Mutating a minibinder against a RelE/ParE family toxin

The target is a type II toxin-antitoxin system RelE/ParE family toxin.

Target sequence: MRTIVFTPDAHDDIDTAHHWYEQRRAGLGATFESAIEAALAQVQRAPERLPLTVEPFRRVAVRRFPHHIYYRFDAQRIVVLLVFRTAQDPAKALGRLSAH

Starting binder sequence: MTNQEFAAEIAAEQKAVVHDKGLSDAEKAEQNRALIDRLKEFYKGGNPEIQALFRKYEPAPDASAGDLRLRVRLVVSRLPRQ

Folding the sequences together gives this model.
């Protein structure tokens, strides 16, 4: 099974979103991070089966939350690049991905 | 140290691990395991709900740095804040 690695950007995205959800309701940040875990389990099972955004970057939806996880992978690792809120302009995701 | 102060310290340390360019993935995993151990020690003797959280989010022996990161966050976010 491939190892999961988070970039600093992805970590900061999750931390920012967690605090955002906690401000709305106590415990919602924990629920969001559980949904992240479930989405990454889906990626680990078949990382090649999720939609390409632009080669080599793919994305997976975070169930019940308006976020996509952007990642790339090889034979050994899944690298989580962004955890992007879908209400934002998609061009911002592409711009942030280009730095990776 | 209060629960809130301890949780903030753990969160800050985890952020430092993620941002440390001098650490390999294996070294980051080791540091995240140490954070889990510190959480367990701080809440040693905690009520059954706290002990159940540690069991629920117990990482696999070969957990990656990314999985360990999520486990630390999941435990911290569910502990009482005071």
């Amino acid at each position: 099974m491939r190892t999961i690695v988070f970039t600093p950007d992805a970590h900061d995205d999750i931390d920012t979103a967690h605090h955002w959800y906690e401000q709305r309701r106590a415990g919602l940040g924990a629920t969001f991070e559980s949904a992240i875990e479930a989405a990454l389990a889906q990626v680990q099972r078949a990382p090649e089966r999720l939609p390409l955004t632009v080669e080599p970057f793919r994305r997976v939806a975070v169930r019940r939350f308006p976020h996509h996880i952007y990642y790339r992978f090889d034979a050994q690792r899944i690298v989580v690049l962004l955890v992007f809120r879908t209400a934002q302009d998609p061009a911002k995701a592409l711009g942030r991905l280009s730095a990776h | 140290m209060t629960n809130q102060e301890f949780a903030a310290e753990i969160a800050a340390e985890q952020k430092a691990v993620v941002h440390d360019k001098g650490l390999s993935d294996a070294e980051k995993a080791e540091q995240n395991r140490a954070l889990i151990d510190r959480l367990k020690e701080f809440y040693k003797g905690g009520n059954p709900e706290i002990q159940a959280l540690f069991r629920k989010y117990e990482p696999a022996p070969d957990a990656s740095a990314g999985d360990l990161r999520l486990r630390v966050r999941l435990v911290v976010s569910r502990l009482p804040r005071q």

Every structure and binding effect described here comes from computation, not from measurement.

Q: Is the V18I variant predicted to bind the target less well than the starting binder?

A: Yes, it is predicted to be worse. V18, in the binder's helix 1, rests against target P8 and H11. Isoleucine adds just one carbon, yet the variant cannot be placed on the target with confidence, which suggests a snug fit with little room to spare.

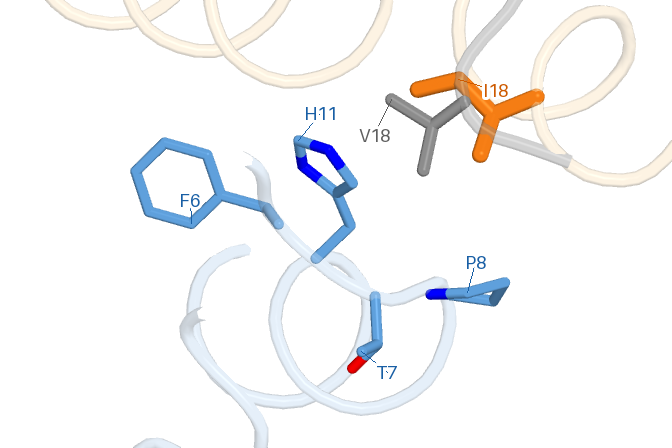
V18I beside target F6, T7, P8 and H11, with the old side chain in gray, the new one in orange and target residues in blue. Each close-up shows one of several predicted models, with close polar atoms joined by dashes; some don't hold up in repeat predictions, and the text doesn't count them.

Q: Which better describes the R73Y variant: a stronger binder than the parent sequence (the best design so far), or a weaker one?

A: A weaker one, by prediction. R73, in the binder's helix 4, forms salt bridges with target D15 and E33 and also packs against E33. Tyrosine has no positive charge to offer these two acids, which may be why no reliable binding pose emerges.

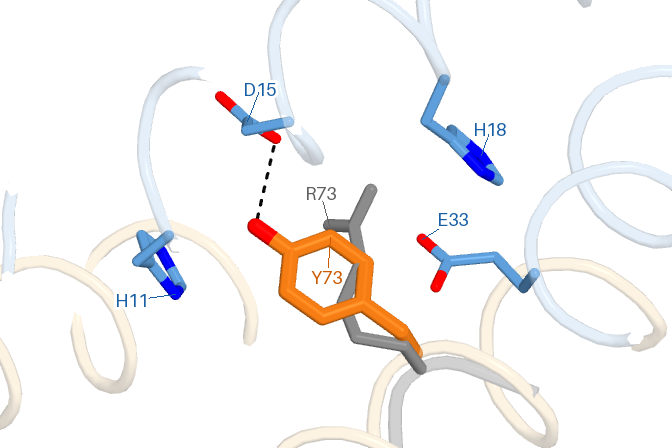
R73Y with target H11, D15, H18 and E33.

Q: How does D25G rate as a change to predicted binding?

A: Harmful, most likely. D25, in the binder's helix 2, makes a salt bridge with target R77. Glycine removes the charge and tends to loosen helices. Either effect could account for the variant's uncertain position on the target.

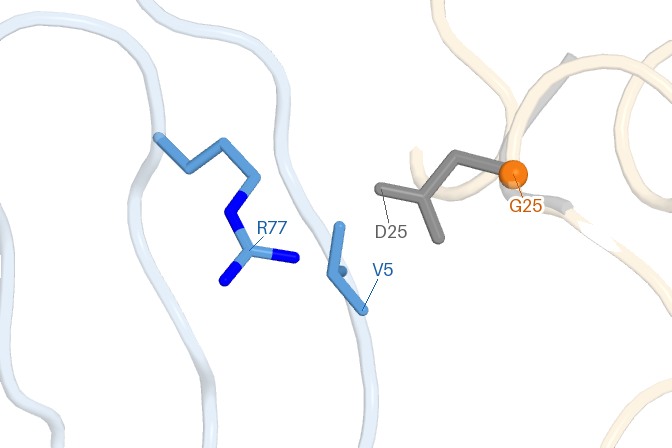
D25G overlaid on the parent pose, with target V5 and R77.

Q: What is the impact of R73K on binding strength?

A: Predicted binding strength decreases, and the pose is again uncertain. Lysine keeps the positive charge, so charge alone seems insufficient here. Arginine's longer reach and broad guanidinium group are probably what let it engage target D15 and E33 at once.

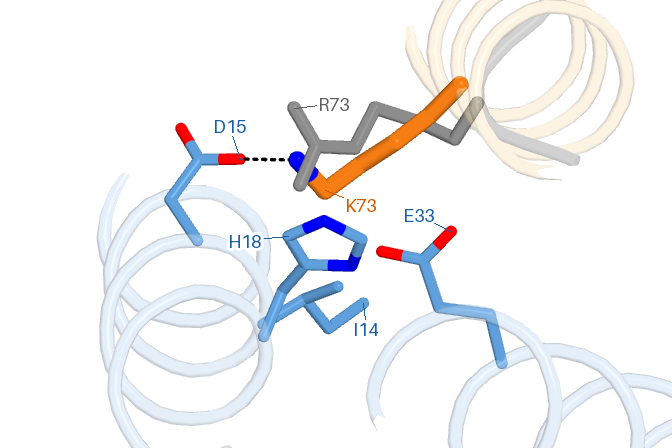
R73K with target I14, D15, H18 and E33.

Q: Is V17I likely to strengthen binding?

A: Yes, it is predicted to, and V17I joins the parent sequence. Neither valine nor isoleucine at this helix 1 position touches the target consistently, so contacts don't explain the gain. The extra carbon might improve packing within the binder.

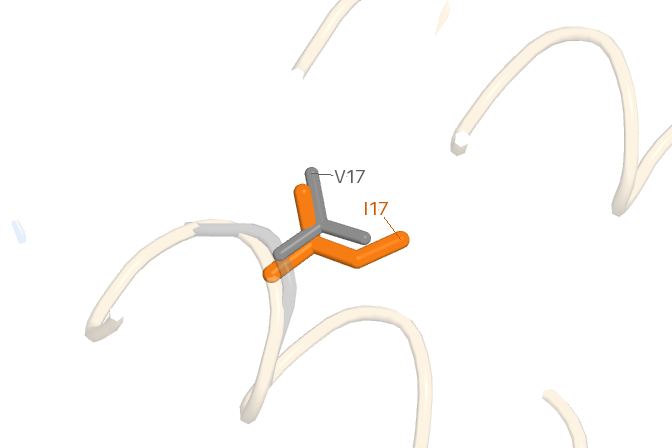
V17I, with no target residue close enough to be drawn.

Q: Does R71W compromise binding relative to the parent sequence?

A: Yes, the predicted loss is large, and no dependable pose is found. R71 sits in the binder's helix 4 without a consistent target contact, so there is no obvious lost interaction to blame. A bulky ring may disturb how this helix sits.

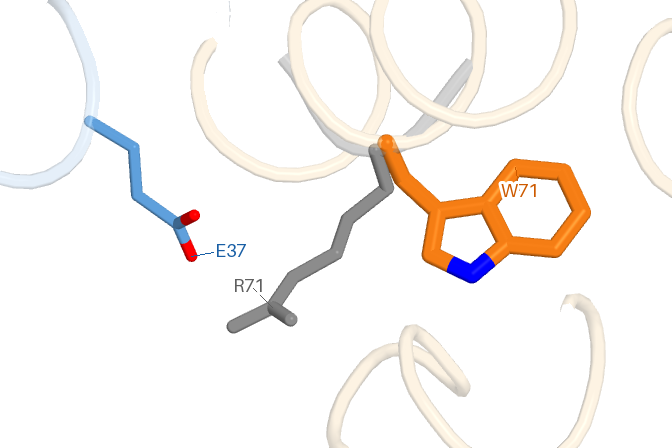
R71W overlaid on the parent pose, with target E37.

Q: Is the H19R variant worse at binding than the parent sequence?

A: Yes, it is predicted to be far worse. H19, in the binder's helix 1, packs against target P8 and hydrogen bonds to target D12. Arginine might seem a natural partner for an aspartate, but the variant has no convincing pose. The compact ring probably fits in a way that a long, flexible chain cannot.

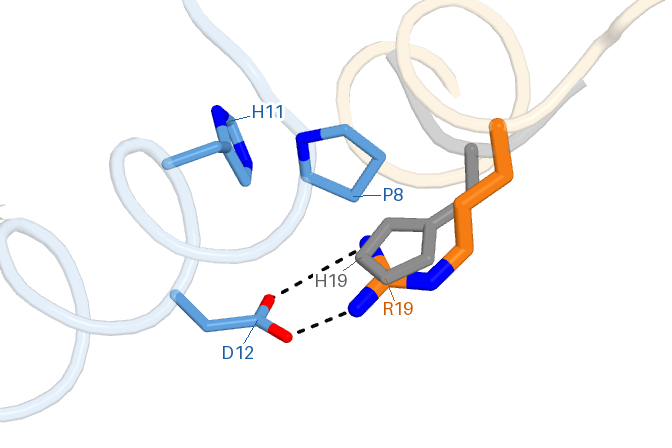
H19R with target P8, H11 and D12.

Q: Is the L68I variant a stronger binder than the parent sequence, or a weaker one?

A: A weaker one in the prediction, with its placement in doubt. L68, in the binder's helix 4, makes no lasting contact with the target, so the cause may be internal. Isoleucine branches closer to the backbone than leucine and generally suits helices less well.

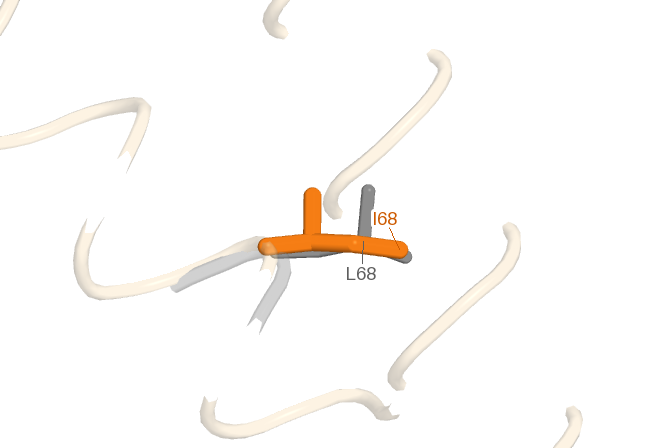
L68I, with no target residue near enough to be shown.

Q: How would you rate R73T as a modification to binding?

A: Very harmful, according to the prediction, and no trustworthy pose remains. Threonine is short and uncharged, so it cannot reproduce the salt bridges to target D15 and E33. Tyrosine and lysine also fell short here, which points to a need for both arginine's charge and its shape.

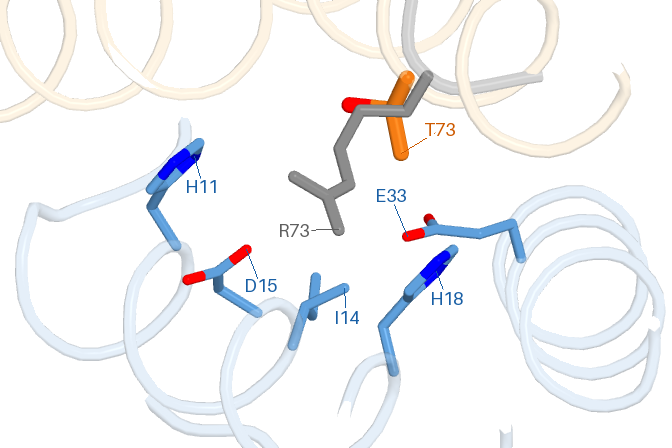
R73T overlaid on the parent pose, with target H11, I14, D15, H18 and E33.

Q: What does G66Y do to binding strength?

A: Computed binding strength drops sharply. G66, near the start of the binder's helix 4, makes a backbone-to-backbone hydrogen bond with I4 in a target strand. Having no side chain likely lets glycine come this close. Tyrosine would be expected to crowd that approach, and the variant finds no clear pose.

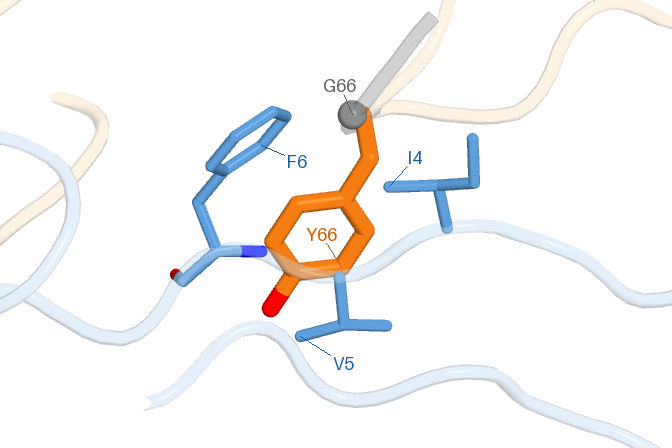
G66Y overlaid on the parent pose, with target I4, V5 and F6.

Q: Is S64E expected to strengthen binding?

A: No, it is predicted to weaken it greatly. S64 lies in the binder loop leading into helix 4 and packs against target T3. With glutamate the pose becomes unreliable, perhaps because a longer, charged side chain fits poorly so close to the target strand.

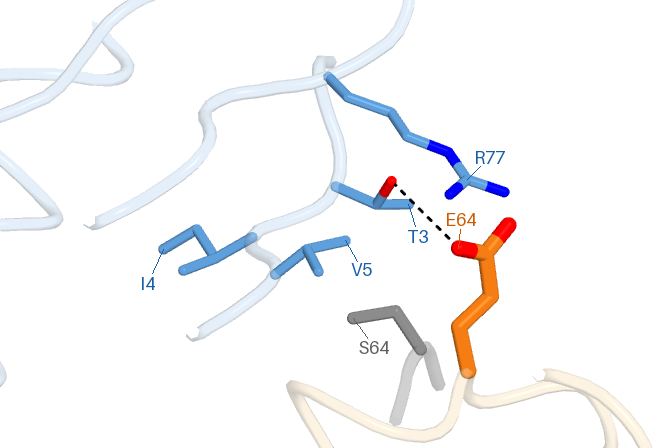
S64E with target T3, I4, V5 and R77.

Q: Does H19N compromise the parent sequence's binding?

A: Yes, severely in the prediction, leaving no well-defined pose. Asparagine can hydrogen bond, but it lacks the ring that lies against target P8 and may not reach target D12. Taken with H19R, this suggests that the site favors histidine's particular geometry.

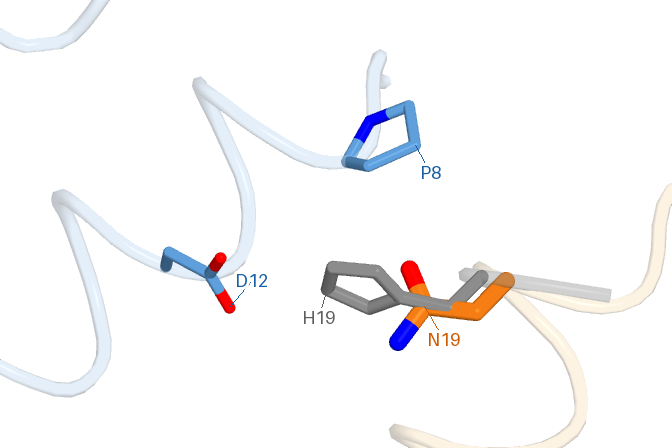
H19N with target P8 and D12.

Q: Is the R71F variant worse at binding than the parent sequence?

A: Yes, much worse by prediction, and its pose is unresolved. Binder R71 has no regular target partner, so contacts leave this unexplained too. Phenylalanine and tryptophan both replace a flexible, charged side chain with a rigid aromatic one, which this spot appears to tolerate poorly.

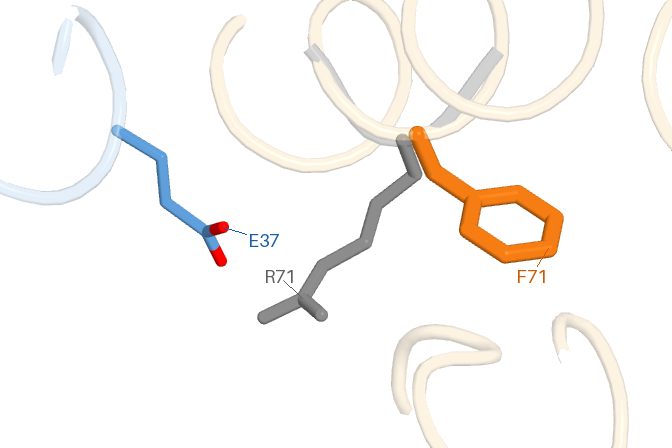
R71F overlaid on the parent pose, with target E37.

Q: Which better describes the A65P variant: a stronger binder or a weaker one?

A: A stronger one, as modelled, so A65P is carried forward alongside V17I. A65, at the start of the binder's helix 4, has no consistent target contact. Proline packs against target T3, and neighboring binder S64 gains packing against target I4. Proline often suits the first turn of a helix, and it may stiffen this segment in a shape that fits the target strand.

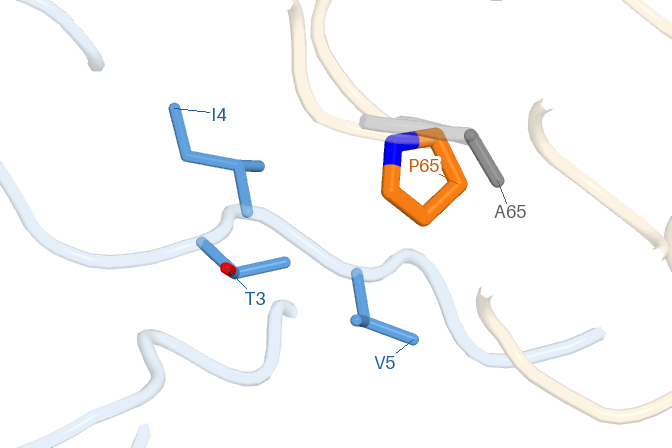
A65P with target T3, I4 and V5.

Q: How does D67E rate as a change to binding?

A: Harmful, the prediction suggests. Both acids at this helix 4 position only graze target I4, but contacts shift elsewhere. Binder R69 gains packing on target I14 and a salt bridge with target E33, while binder R73 gains packing on target H18. Meanwhile, binder L74 loses its contact with target E37, and binder R78 loses its hydrogen bond to the backbone of target A30. The helix may sit differently, with the losses outweighing the gains.

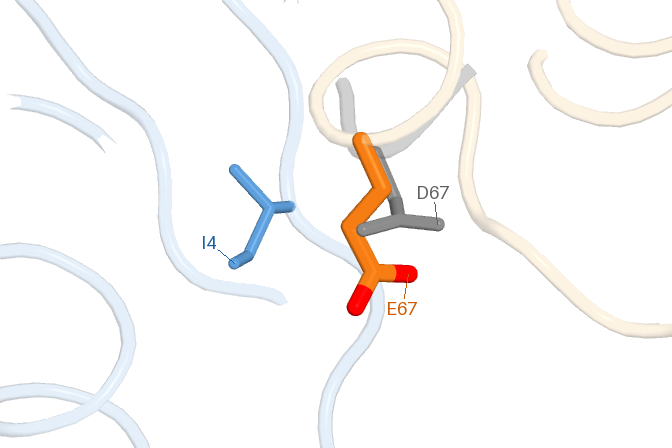
D67E with target I4.

Q: What is the impact of R71W now that the parent sequence carries A65P?

A: Predicted binding strength again falls steeply, with no secure pose. In this parent, binder R71 just brushes target E37. Losing a positive charge near that acid could contribute, but the loss was also large when no steady contact was present.

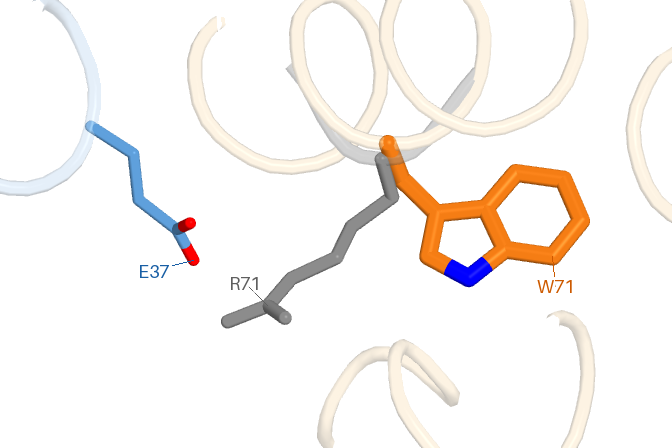
R71W overlaid on the updated parent pose, with target E37.

Q: Is H19R likely to strengthen binding in this parent sequence?

A: No, it is once more predicted to weaken it greatly, and the pose is uncertain. Binder H19 still packs on target P8 and hydrogen bonds to target D12. The proline in helix 4 apparently does nothing to relax the preference for histidine.

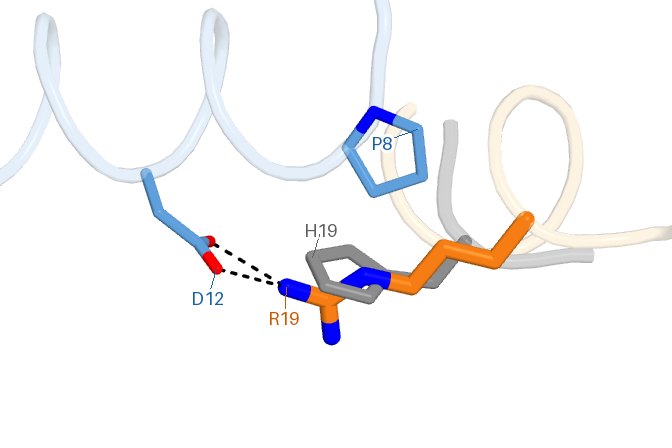
H19R with target P8 and D12.

Q: Does R78I compromise binding relative to the parent sequence?

A: Yes, the computed loss is large. R78, late in the binder's helix 4, packs against target A30 and hydrogen bonds to both the A30 backbone and target S34. Isoleucine's side chain can make neither bond, a plausible reason why the variant cannot be confidently positioned.

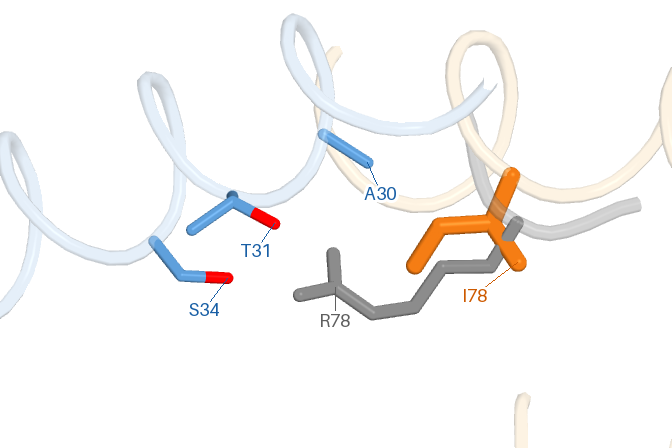
R78I with target A30, T31 and S34.

Q: Is the R69L variant worse at binding than the parent sequence?

A: No, it is predicted to be far better, and R69L is kept. R69, in the binder's helix 4, packs against target F6 and H11 and hydrogen bonds to H11. Leucine retains only the F6 contact, but new packing appears elsewhere: binder H19 against target D12, and binder D25 and P65 against target V5. A compact hydrophobic side chain likely suits the phenylalanine better than a partly buried charge does, and may let the binder settle closer. Giving up a hydrogen bond can be a good trade.

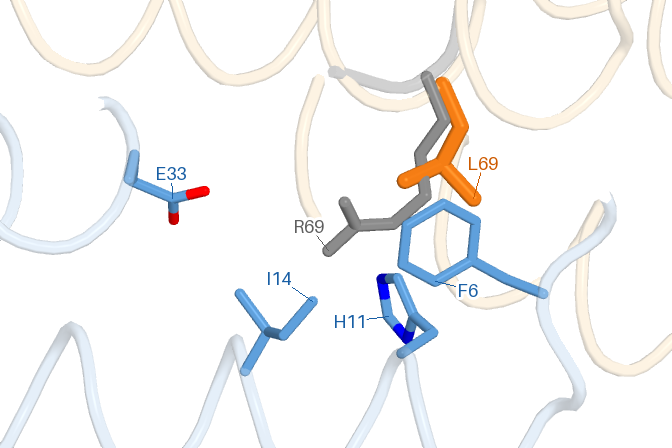
R69L with target F6, H11, I14 and E33.

The best design overall combines V17I, A65P and R69L. It has a confidently modelled interface and is predicted to bind far better than the starting binder.

Final binder sequence: MTNQEFAAEIAAEQKAIVHDKGLSDAEKAEQNRALIDRLKEFYKGGNPEIQALFRKYEPAPDASPGDLLLRVRLVVSRLPRQ

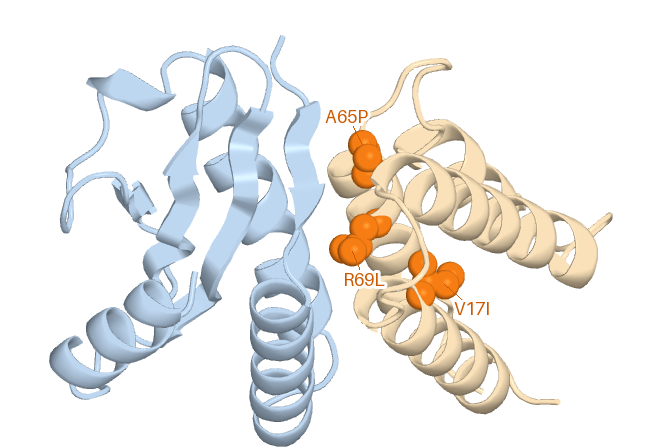
The whole final complex, with the target in pale blue, the binder in pale orange and the side chains that differ from the start as orange spheres.

So what does this target want? Along its strand from T3 to F6, the predictions favor a close fit from the binder: a small serine at 64, proline at 65, glycine at 66 for the backbone hydrogen bond, and leucine at 69 against target F6. Around target P8, H11 and D12, they favor valine at binder position 18 and histidine at 19.

The polar side of the interface calls for specific partners. The predictions favor binder D25 opposite target R77, binder R73 between target D15 and E33, and binder R78 against target A30 and S34. Binder Q14, K15, L70, L74, S77 and R81 also make contacts, but their preferences are untested. Away from the main contacts, isoleucine is favored at binder position 17.

The predictions argue against larger side chains at binder positions 18, 64 and 66, aromatics at 71, and replacing the charged or hydrogen-bonding residues at 19, 25, 73 and 78. Even conservative swaps deserve caution, since R73K, L68I and D67E are all predicted to weaken binding.